Target, a DUF4286 domain-containing protein: MFLYNVTTIVEDAAAERWLKWMEEVHIPQVMGTGKFVSHRLLRVLDSPNEGVTYCAQYVAAQMADYLDYQEKFAPALQADVNKHFENQFVAFRTLMEYID

Starting antibody Fv: VH: QVQLQQSGPRLVRPSQTLSLTCAISGDSVSSTSGVWSWIRQSPSRGLEWLGRTNYKNRWYNYYAVSVKSRITVNPDTSRNQFTLQLNSVTPEDTALYYCARLGGRIAHRYFLQYWGQGTLVTVSS VL: QSALTQPASVSGSPGQSITISCTGTSSDVGILDHLSWYQQHPDKAPKVLLYDVKKPPSGVSSRFSGSKSGNTASLTISGLQAEDQADYHCSSIIIPYTMVFGGGTKLTVL

Folding the sequences together gives this model.
């Protein structure tokens, strides 16, 4: 199984609206692609960076599911984040494999 | 305009500590939008990021794995500067050292916009 | 840990377009997300040309453009001029507090 982790730093003024939009709109859309079996939304404590740092984590059963998500769905979903939050966030992406 | 002025010795003997200073004008080292970095450049390694310091609700420091056991980056708010300290140097630490500041806003702060003039440090006996 | 790979040198004639590549490892899926390009003339500090692959900061000529495909980013210099002769570096921030650089590319204008 694979963990797709998106670390996002959001401006303080936008953080509450971003969190609500993530829970109510964006995460349901990502999960609705059928490419991920579970998700977590985490706030990073004691973050060194200005703003509020979150991790949105999505679990793919197979690498092929992740690759299909990136090819077919990610461009539009990422563009939608920019449409709503342009210049108010920055995102960093990491793909991990479960060892246990 | 943010300007960065470097100072420090240009010759250091092996096993000693390399210490460099970067003085800041046009901004505060404690600005929450400022991320203050050290980079070095050598013919064999190219540009190499060494570490950073920044203020948010306290001072945070992050260092490259390659130098983590030997490096310290310290802010000095009274002089509006930040320093590099690299312990136990060897000839492989001979390089052109730069201080630099990442850009300002969250969405635009992930490139090095302002650079010091560079300090060539030679490590030899 | 991942690295960014650049060709050691490229060359071109005045008026031509040239492209410099910067390739990340495929295992670092975010390696190109915050990729920047720097120009460095001899005895000078690097100067940023592009950030986030293709965005120019204020005052950078439109002759410099960026793109990416797969795990490779490209800097294109159109209308090559003698003053473009310099070293070009790519860099990325893969996680929010660390930075990596490519090995650099020396551009020679013939």
């Amino acid at each position: 199984m694979f963990l797709y982790n998106v670390t996002t730093i959001v401006e303080d003024a936008a953080a509450e609206r971003w969190l609500k939009w993530m829970e109510e709109v964006h995460i349901p859309q990502v999960m609705g692609t059928g490419k991920f079996v579970s998700h977590r939304l985490l706030r990073v404590l004691d973050s060194p960076n200005e703003g509020v740092t979150y991790c949105a984590q999505y679990v793919a059963a197979q690498m092929a599911d992740y690759l299909d998500y990136q090819e077919k769905f990610a461009p539009a979903l990422q563009a939608d984040v920019n449409k709503h939050f342009e210049n108010q966030f920055v995102a960093f992406r990491t793909l991990m494999e479960y060892i246990d | 305009q943010v300007q960065l002025q470097q100072s420090g010795p240009r010759l250091v003997r092996p096993s000693q500590t390399l210490s460099l200073t970067c003085a800041i004008s046009g901004d505060s080292v404690s600005s929450t939008s400022g991320v203050w970095s050290w980079i070095r450049q050598s013919p064999s390694r190219g540009l190499e990021w060494l570490g950073r310091t920044n203020y948010k609700n306290r001072w945070y420091n992050y260092y490259a794995v390659s130098v983590k056991s030997r490096i310290t980056v310290n802010p000095d708010t009274s002089r509006n500067q930040f320093t590099l300290q690299l312990n136990s140097v060897t000839p492989e630490d001979t390089a052109l050292y730069y201080c630099a500041r990442l850009g300002g806003r969250i969405a635009h702060r992930y490139f090095l916009q302002y650079w010091g003039q560079g300090t060539l440090v030679t490590v030899s006996s | 840990q991942s690295a960014l790979t650049q060709p050691a040198s490229v060359s071109g004639s005045p008026g031509q377009s040239i492209t410099i590549s910067c390739t990340g490892t495929s295992s670092d899926v975010g390696i190109l997300d915050h990729l920047s390009w720097y120009q460095q003339h001899p005895d000078k500090a690097p100067k940023v040309l592009l950030y986030d692959v293709k965005k120019p900061p204020s005052g950078v000529s439109s002759r410099f453009s960026g793109s990416k495909s797969g795990n490779t980013a490209s800097l294109t210099i159109s209308g090559l001029q003698a003053e473009d002769q310099a070293d070009y570096h790519c860099s990325s921030i893969i996680i929010p507090y660390t930075m990596v650089f490519g090995g650099g590319t020396k551009l020679t204008v013939l």

The site comprised a strand surface, including Ile9 and Val90 to Leu95, and a loop running from Asp46 to Gly51. In the starting design, CDR-H2 made mostly polar contacts with the loop, while CDR-H3, CDR-L1 and CDR-L3 gathered around Phe92.

Antibody residues are marked HC (heavy chain) or LC (light chain) and numbered sequentially along each chain; unmarked residues belong to the target. All structures and binding effects were predicted computationally, and none was measured. Each design was compared with the baseline, the best design up to that point.

## Design 1

Mutating HC Arg58 to Ser and LC His34 to Phe made the modelled interaction much weaker. HC Arg58 had formed a salt bridge with Asp46, and LC His34 had hydrogen-bonded to the Ala91 backbone while resting against Val90 and Phe92. Ser lacks the charge and Phe the polar atoms for those bonds. The complex could not be modelled reliably, so this explanation rested on chemistry alone.

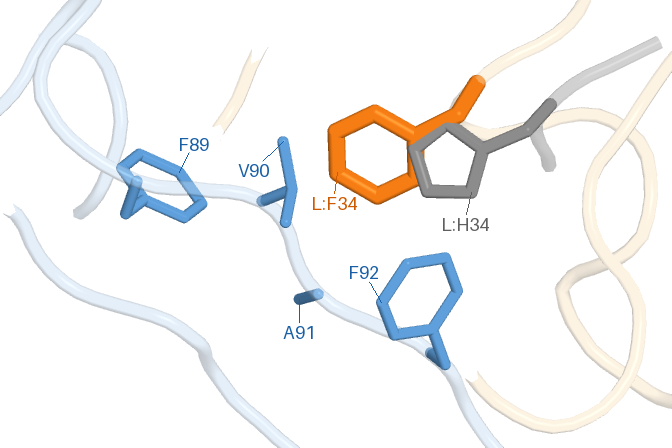
LC His34 to Phe near Phe89, Val90, Ala91 and Phe92, with the old side chain gray, the new one orange and target residues blue. Dashes in these pictures mark polar contacts in a single prediction; the text counts only contacts that most of the models share.

## Design 2

With HC Arg58 to Phe and HC Tyr110 to Arg, the antibody was expected to be a much weaker binder. The mutations removed the charged partner of Asp46 and put a charge where an aromatic ring had met Phe92. Either could have been costly, and no dependable structure emerged to distinguish them.

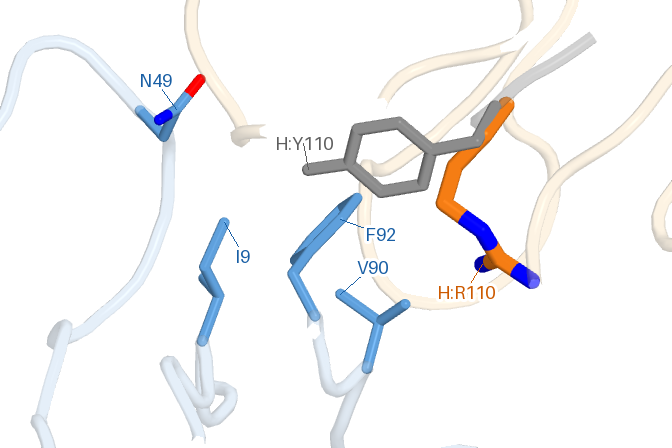
HC Tyr110 to Arg beside Ile9, Asn49, Val90 and Phe92.

## Design 3

HC Arg105 to Ile and HC Tyr110 to Phe left computed binding about the same, and the pair was not kept. HC Ile105 exchanged a glancing contact with Glu11 for nonpolar packing against Ile9 and Val90. HC Phe110 met Phe92 as the tyrosine had, suggesting that the hydroxyl was dispensable.

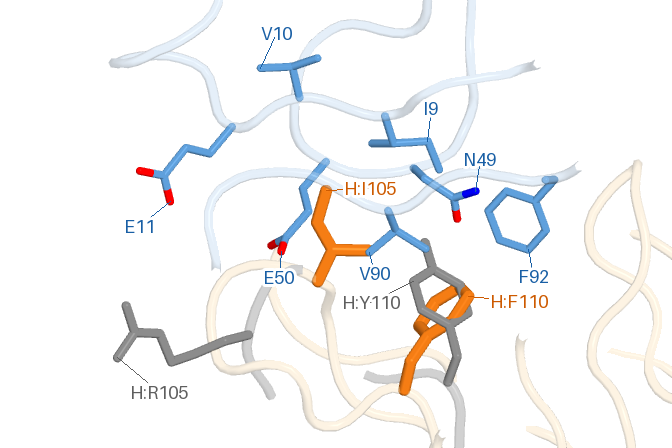
HC Arg105 to Ile and HC Tyr110 to Phe, with target residues including Ile9, Glu11, Val90 and Phe92.

## Design 4

LC Asp33 to Glu together with LC Ile94 to Pro was predicted to stabilize the complex, and this design became the baseline. LC Glu33 preserved the salt bridge to Arg93, although LC Val29 no longer lay against that arginine. LC position 94 only grazed Phe92, before and after. The longer acid may have reached Arg93 more comfortably, or proline may have stiffened CDR-L3, but neither mutation was tested alone.

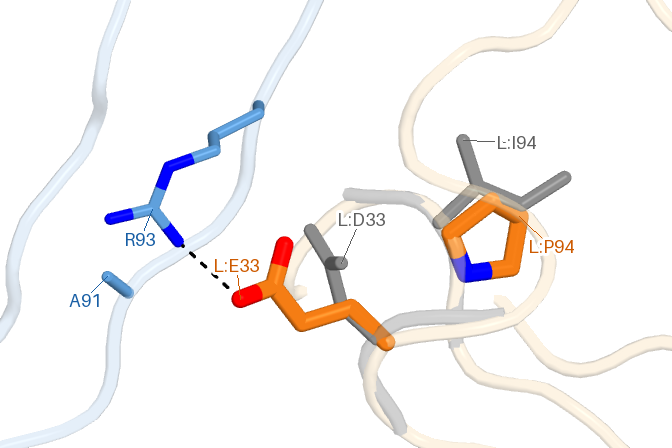
LC Asp33 to Glu and LC Ile94 to Pro, shown with Ala91 and Arg93.

## Design 5

Computed binding went down with the single mutation LC Pro96 to Leu. In the baseline, the proline touched both Ile9 and Phe92, whereas leucine kept only Phe92. Farther away, the hydrogen bonds from HC Arg52 to Asn49 and from HC Lys56 to the Gly51 backbone disappeared, as did the packing of HC Tyr60 against Asp46. The compact, rigid proline may have helped seat both chains.

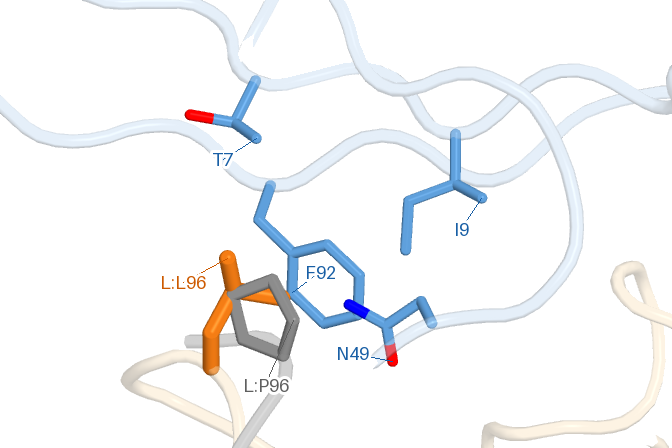
LC Pro96 to Leu among Thr7, Ile9, Asn49 and Phe92.

## Design 6

Combining HC Lys56 to Tyr with LC Pro96 to Leu was predicted to destabilize the complex greatly. HC Lys56 had donated hydrogen bonds to the backbone of Ser47, Asn49 and Gly51; tyrosine instead lay against Pro48, Asn49 and Glu50. LC Leu96 again lost Ile9. The larger decline than in Design 5 pointed to an added cost at HC position 56, probably because a phenol cannot engage several carbonyls as an ammonium group can.

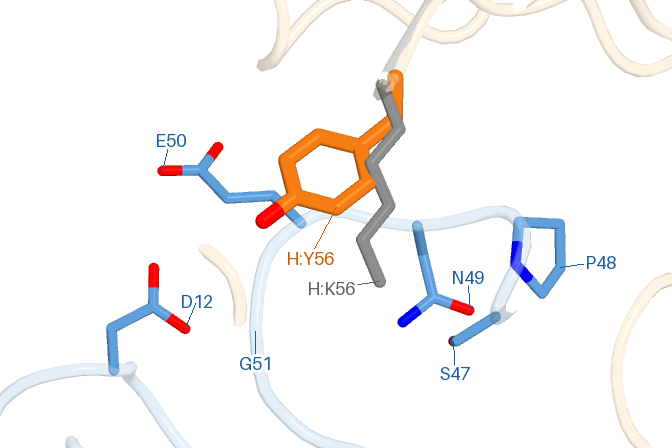
HC Lys56 to Tyr beside Asp12 and the stretch from Ser47 to Gly51.

## Design 7

The modelled interaction was essentially unchanged by LC Tyr97 to Met, so the baseline kept its tyrosine. That ring had only brushed Pro48 and Asn49, while methionine settled against Pro48. Closer nonpolar contact here brought no evident advantage.

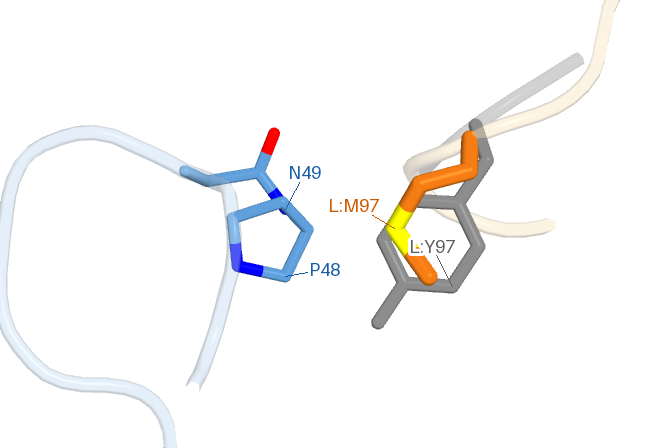
LC Tyr97 to Met next to Pro48 and Asn49.

## Design 8

LC Val29 to Met and LC His34 to Ile sent computed binding sharply down. LC Val29 had fitted against Thr94 and Leu95, but the longer methionine merely skimmed Tyr66 and Arg93. LC Ile34 contacted Val90 and Phe92 but could not hydrogen-bond to the Ala91 backbone, and LC Pro96 lost Ile9. Both CDR-L1 mutations gave up a contact, and their shares of the decline remained unresolved.

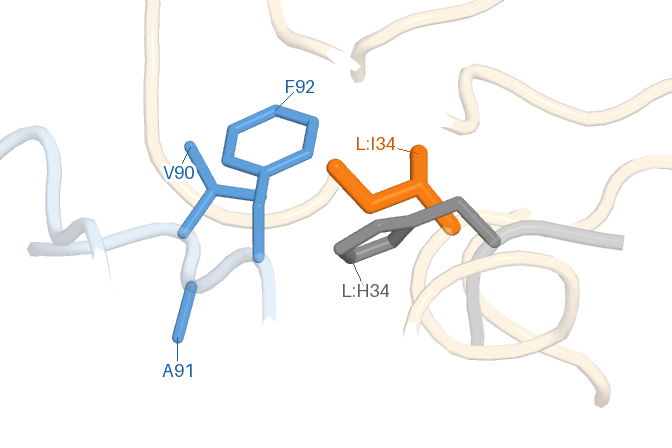
LC His34 to Ile alongside Val90, Ala91 and Phe92.

## Design 9

The design carrying HC Asn54 to Ile and LC Pro96 to Ile was expected to be a far weaker binder. Its placement on the target was too uncertain to assign new contacts. An isoleucine side chain could not have reproduced the hydrogen bond from HC Asn54 to the Pro48 backbone, and replacing LC Pro96 may again have disturbed the fit at Ile9 and Phe92.

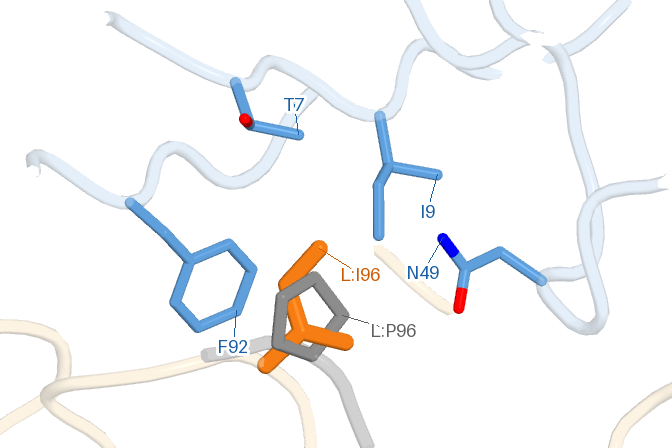
LC Pro96 to Ile with Thr7, Ile9, Asn49 and Phe92.

## Design 10

After HC Tyr60 to Ile and HC Arg105 to Tyr, the modelled interaction became much weaker. HC Tyr60 had hydrogen-bonded to Asp46 and covered Asp46, Ser47 and Pro48, of which isoleucine reached only Pro48. HC Arg105 formed a salt bridge with Glu11 in this baseline, and tyrosine traded it for contact with Ile9 and Asn49. The new packing apparently could not offset the losses.

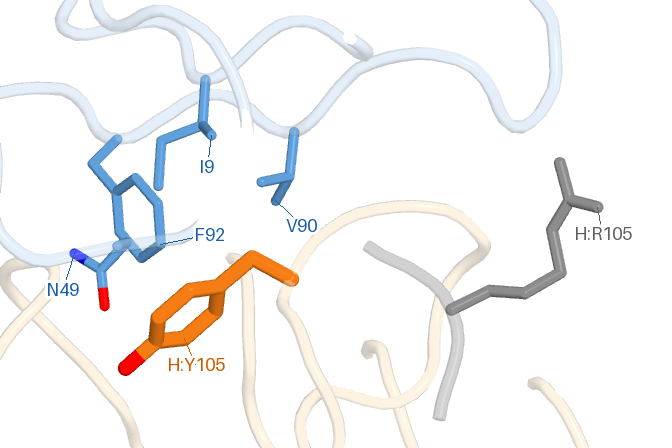
HC Arg105 to Tyr near Ile9, Asn49, Val90 and Phe92, with the old binder superimposed on the new pose.

## Design 11

On its own, HC Tyr60 to Leu was predicted to destabilize the complex severely. Like isoleucine, leucine retained Pro48 but gave up Ser47 and Asp46, including the hydrogen bond. LC Tyr97 gained contacts with Ser47 and Asn49, while LC Pro96 lost Ile9. The target loop thus appeared to favor the broad ring and hydroxyl of tyrosine over an aliphatic side chain.

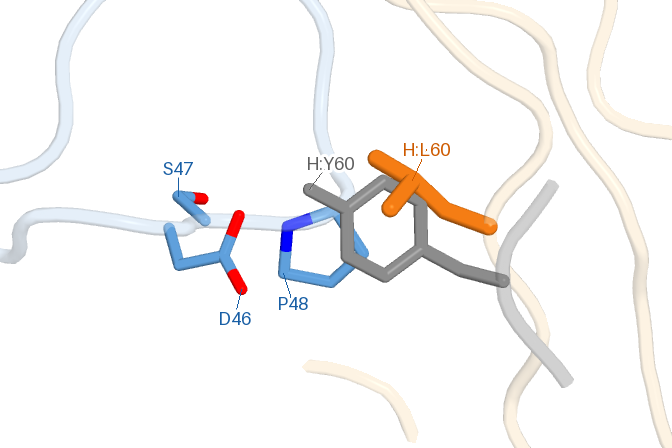
HC Tyr60 to Leu beside Asp46, Ser47 and Pro48.

## Design 12

LC His34 to Asn with LC Pro96 to Phe lowered computed binding. The shorter LC Asn34 lost the hydrogen bond to Ala91 and scarcely reached the strand. LC Phe96 kept Phe92 but exchanged Ile9 for Pro48, and HC Arg52 lost its bond to Asn49. New contacts elsewhere, including a salt bridge from LC Lys55 to Glu86, did not make up the difference.

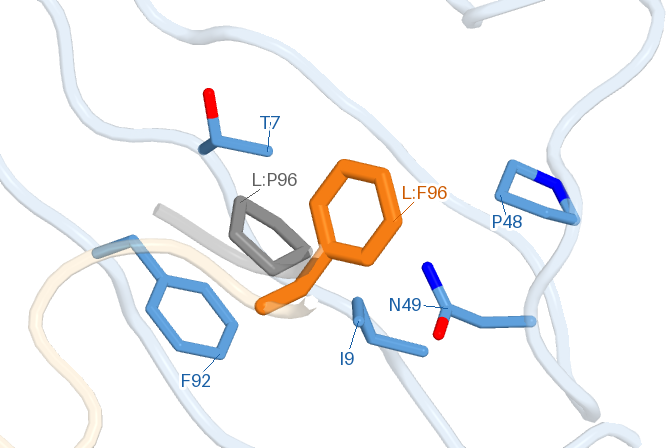
LC Pro96 to Phe among Thr7, Ile9, Pro48, Asn49 and Phe92.

## Design 13

Pairing LC His34 to Tyr with LC Pro96 to Phe made the modelled interaction far weaker. LC Tyr34 kept a hydrogen bond to the Ala91 backbone but leaned on Val90 and Ala91 instead of Phe92. LC Phe96 spread across Thr7, Ile9, Pro48, Asn49 and Phe92, while HC Arg52 lost Asn49 and LC Val29 lost Thr94. Only LC position 34 differed from Design 12, so tyrosine fared worse than asparagine in this setting, perhaps because two enlarged side chains crowded the interface.

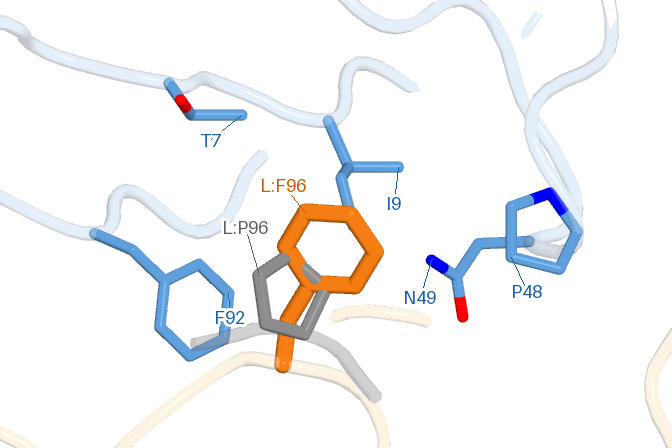
LC Pro96 to Phe, drawn with Thr7, Ile9, Pro48, Asn49 and Phe92.

## Design 14

Computed binding went up with HC Tyr110 to Phe and LC Ile95 to Asn, and both entered the baseline. HC Phe110 maintained the packing against Val90 and Phe92, and LC position 95 stayed at the fringe of the interface. Hydrogen bonds appeared from HC Lys56 to Ser47 and between the LC Pro96 backbone and Asn49, while HC Arg105 lost its salt bridge to Glu11. The gain may have reflected a better seat on the target loop, but it could not be assigned to either mutation.

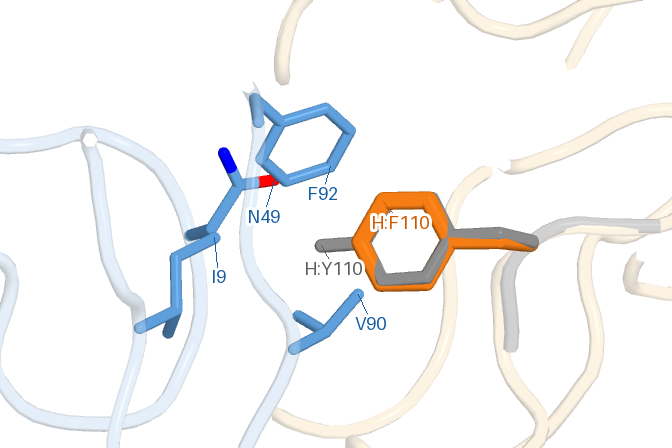
HC Tyr110 to Phe near Ile9, Asn49, Val90 and Phe92.

## Design 15

With LC Ile93 to Phe, the antibody was expected to be a stronger binder, and the mutation was carried forward. Both side chains made only marginal contact with Phe92, so direct packing did not explain the result. Elsewhere, HC Ile106 reached Glu50, HC His108 hydrogen-bonded to Asn87 and LC Tyr97 met Asn49. HC Lys56 lost its newly gained bond to Ser47, and LC His34 lost Val90. The larger ring may have acted indirectly by repositioning neighboring loops.

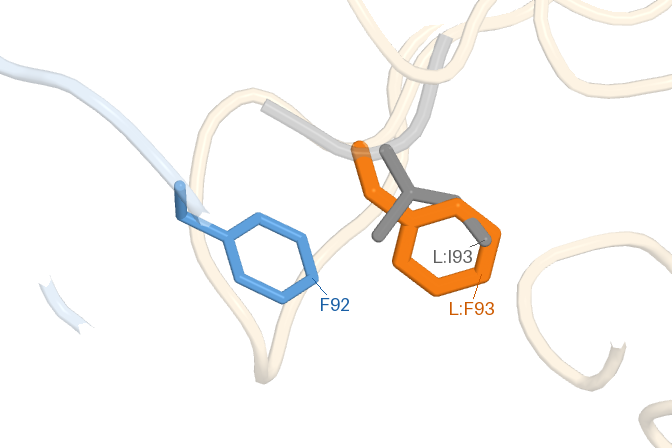
LC Ile93 to Phe beside Phe92.

## Design 16

HC Thr32 to Tyr and HC Arg109 to Asn were together predicted to destabilize the complex. HC Thr32 had hardly reached Glu50, whereas tyrosine lay against Asp12 and Glu50 and hydrogen-bonded to Asp12 and the Gly51 backbone. However, the baseline salt bridge from HC Arg109 to Glu50 vanished, and asparagine found no lasting partner. HC Ile106 also left Glu11 and Val90. The CDR-H3 losses plausibly outweighed the new bonds.

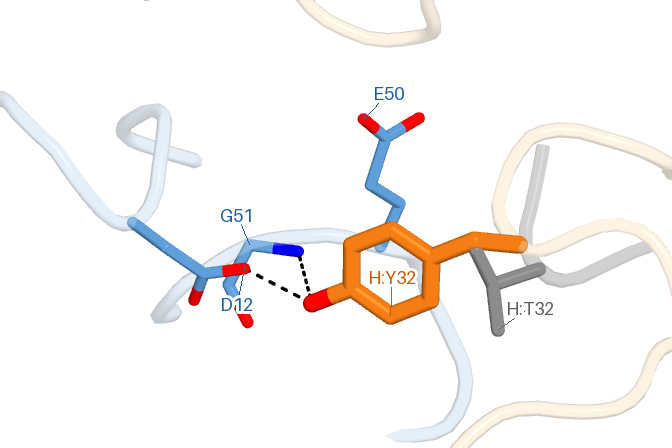
HC Thr32 to Tyr with Asp12, Glu50 and Gly51.

## Design 17

Mutating HC Lys56 to Pro and HC Arg109 to Asp drove computed binding far down. HC Pro56 touched Pro48 and Asn49 but could donate no hydrogen bonds to the loop backbone. HC Asp109 made no persistent target contact and may have been repelled by Glu50, the former partner of the arginine. HC Ile106 also lost Ile9, Glu11 and Val90. Both mutations removed positive charge beside an acidic loop, which probably contributed.

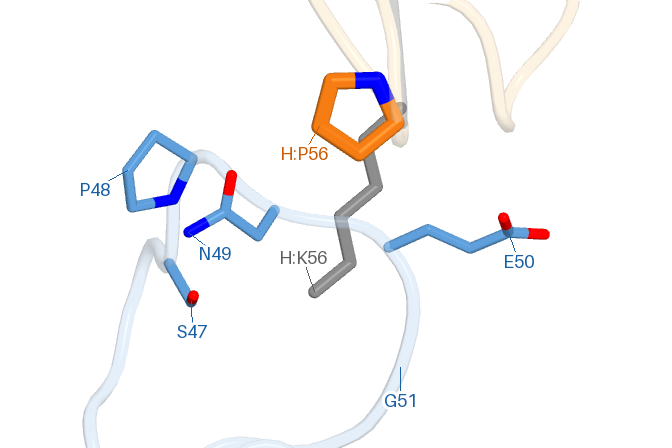
HC Lys56 to Pro alongside the stretch from Ser47 to Gly51.

## Design 18

The modelled interaction became much weaker with HC Arg109 to His and LC Pro96 to Phe. Histidine, shorter and mostly neutral, did not sustain the salt bridge to Glu50. LC Phe96 kept Phe92 and the backbone hydrogen bond to Asn49 but traded Ile9 for Thr7 and Pro48. Neighboring LC Tyr97 lost Pro48 and Asn49, possibly displaced by the new ring.

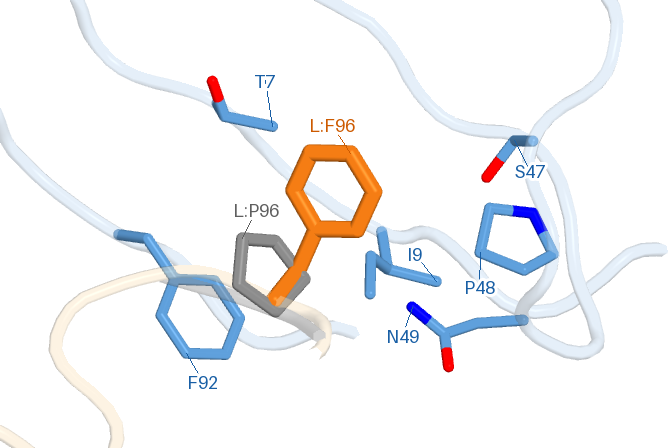
LC Pro96 to Phe near Thr7, Ile9, Ser47, Pro48, Asn49 and Phe92.

## Final design

Design 15 was the best overall and was expected to be a much stronger binder than the starting antibody, with a confidently modelled interface. It carried HC Tyr110 to Phe, LC Asp33 to Glu, LC Ile93 to Phe, LC Ile94 to Pro and LC Ile95 to Asn.

Final sequence: VH: QVQLQQSGPRLVRPSQTLSLTCAISGDSVSSTSGVWSWIRQSPSRGLEWLGRTNYKNRWYNYYAVSVKSRITVNPDTSRNQFTLQLNSVTPEDTALYYCARLGGRIAHRFFLQYWGQGTLVTVSS VL: QSALTQPASVSGSPGQSITISCTGTSSDVGILEHLSWYQQHPDKAPKVLLYDVKKPPSGVSSRFSGSKSGNTASLTISGLQAEDQADYHCSSFPNPYTMVFGGGTKLTVL

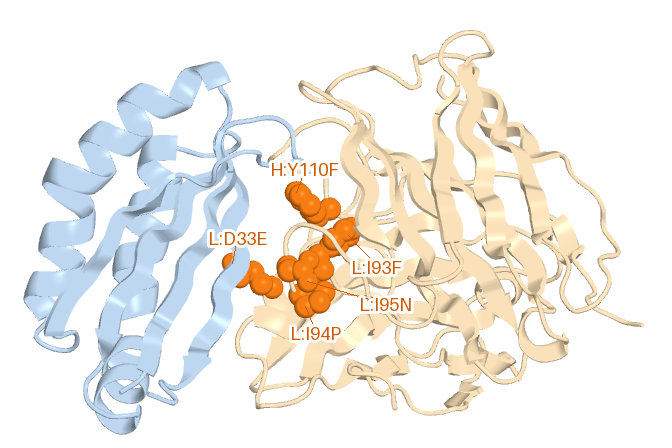
The final complex, with the target pale blue, the antibody pale orange and side chains that differ from the start as orange spheres.

## What the predictions favored

Along the acidic loop from Asp46 to Gly51, the predictions favored positive charges and hydrogen-bond donors. The clearest cases were HC Tyr60 at Asp46 and HC Lys56 at the backbone carbonyls. The salt bridges from HC Arg58 to Asp46 and HC Arg109 to Glu50, and the bond from HC Asn54 to Pro48, also appeared valuable, although these positions were only mutated alongside others.

On the strands, the preference was for nonpolar packing around Ile9, Val90 and Phe92, supplied by HC Ile106, an aromatic ring at HC position 110 and the compact LC Pro96. Beside them, the best design had the small LC Val29 at Thr94 and Leu95, the acidic LC Glu33 at Arg93, and LC His34 both bonding to Ala91 and touching Phe92. Phenylalanine was preferred to isoleucine at LC position 93 despite little direct contact.

The predictions argued against aliphatic replacements for HC Tyr60, removal of the positive charges facing the loop, and larger residues in place of LC Pro96. Designs that gave up these features had lower computed binding even when they gained contacts elsewhere.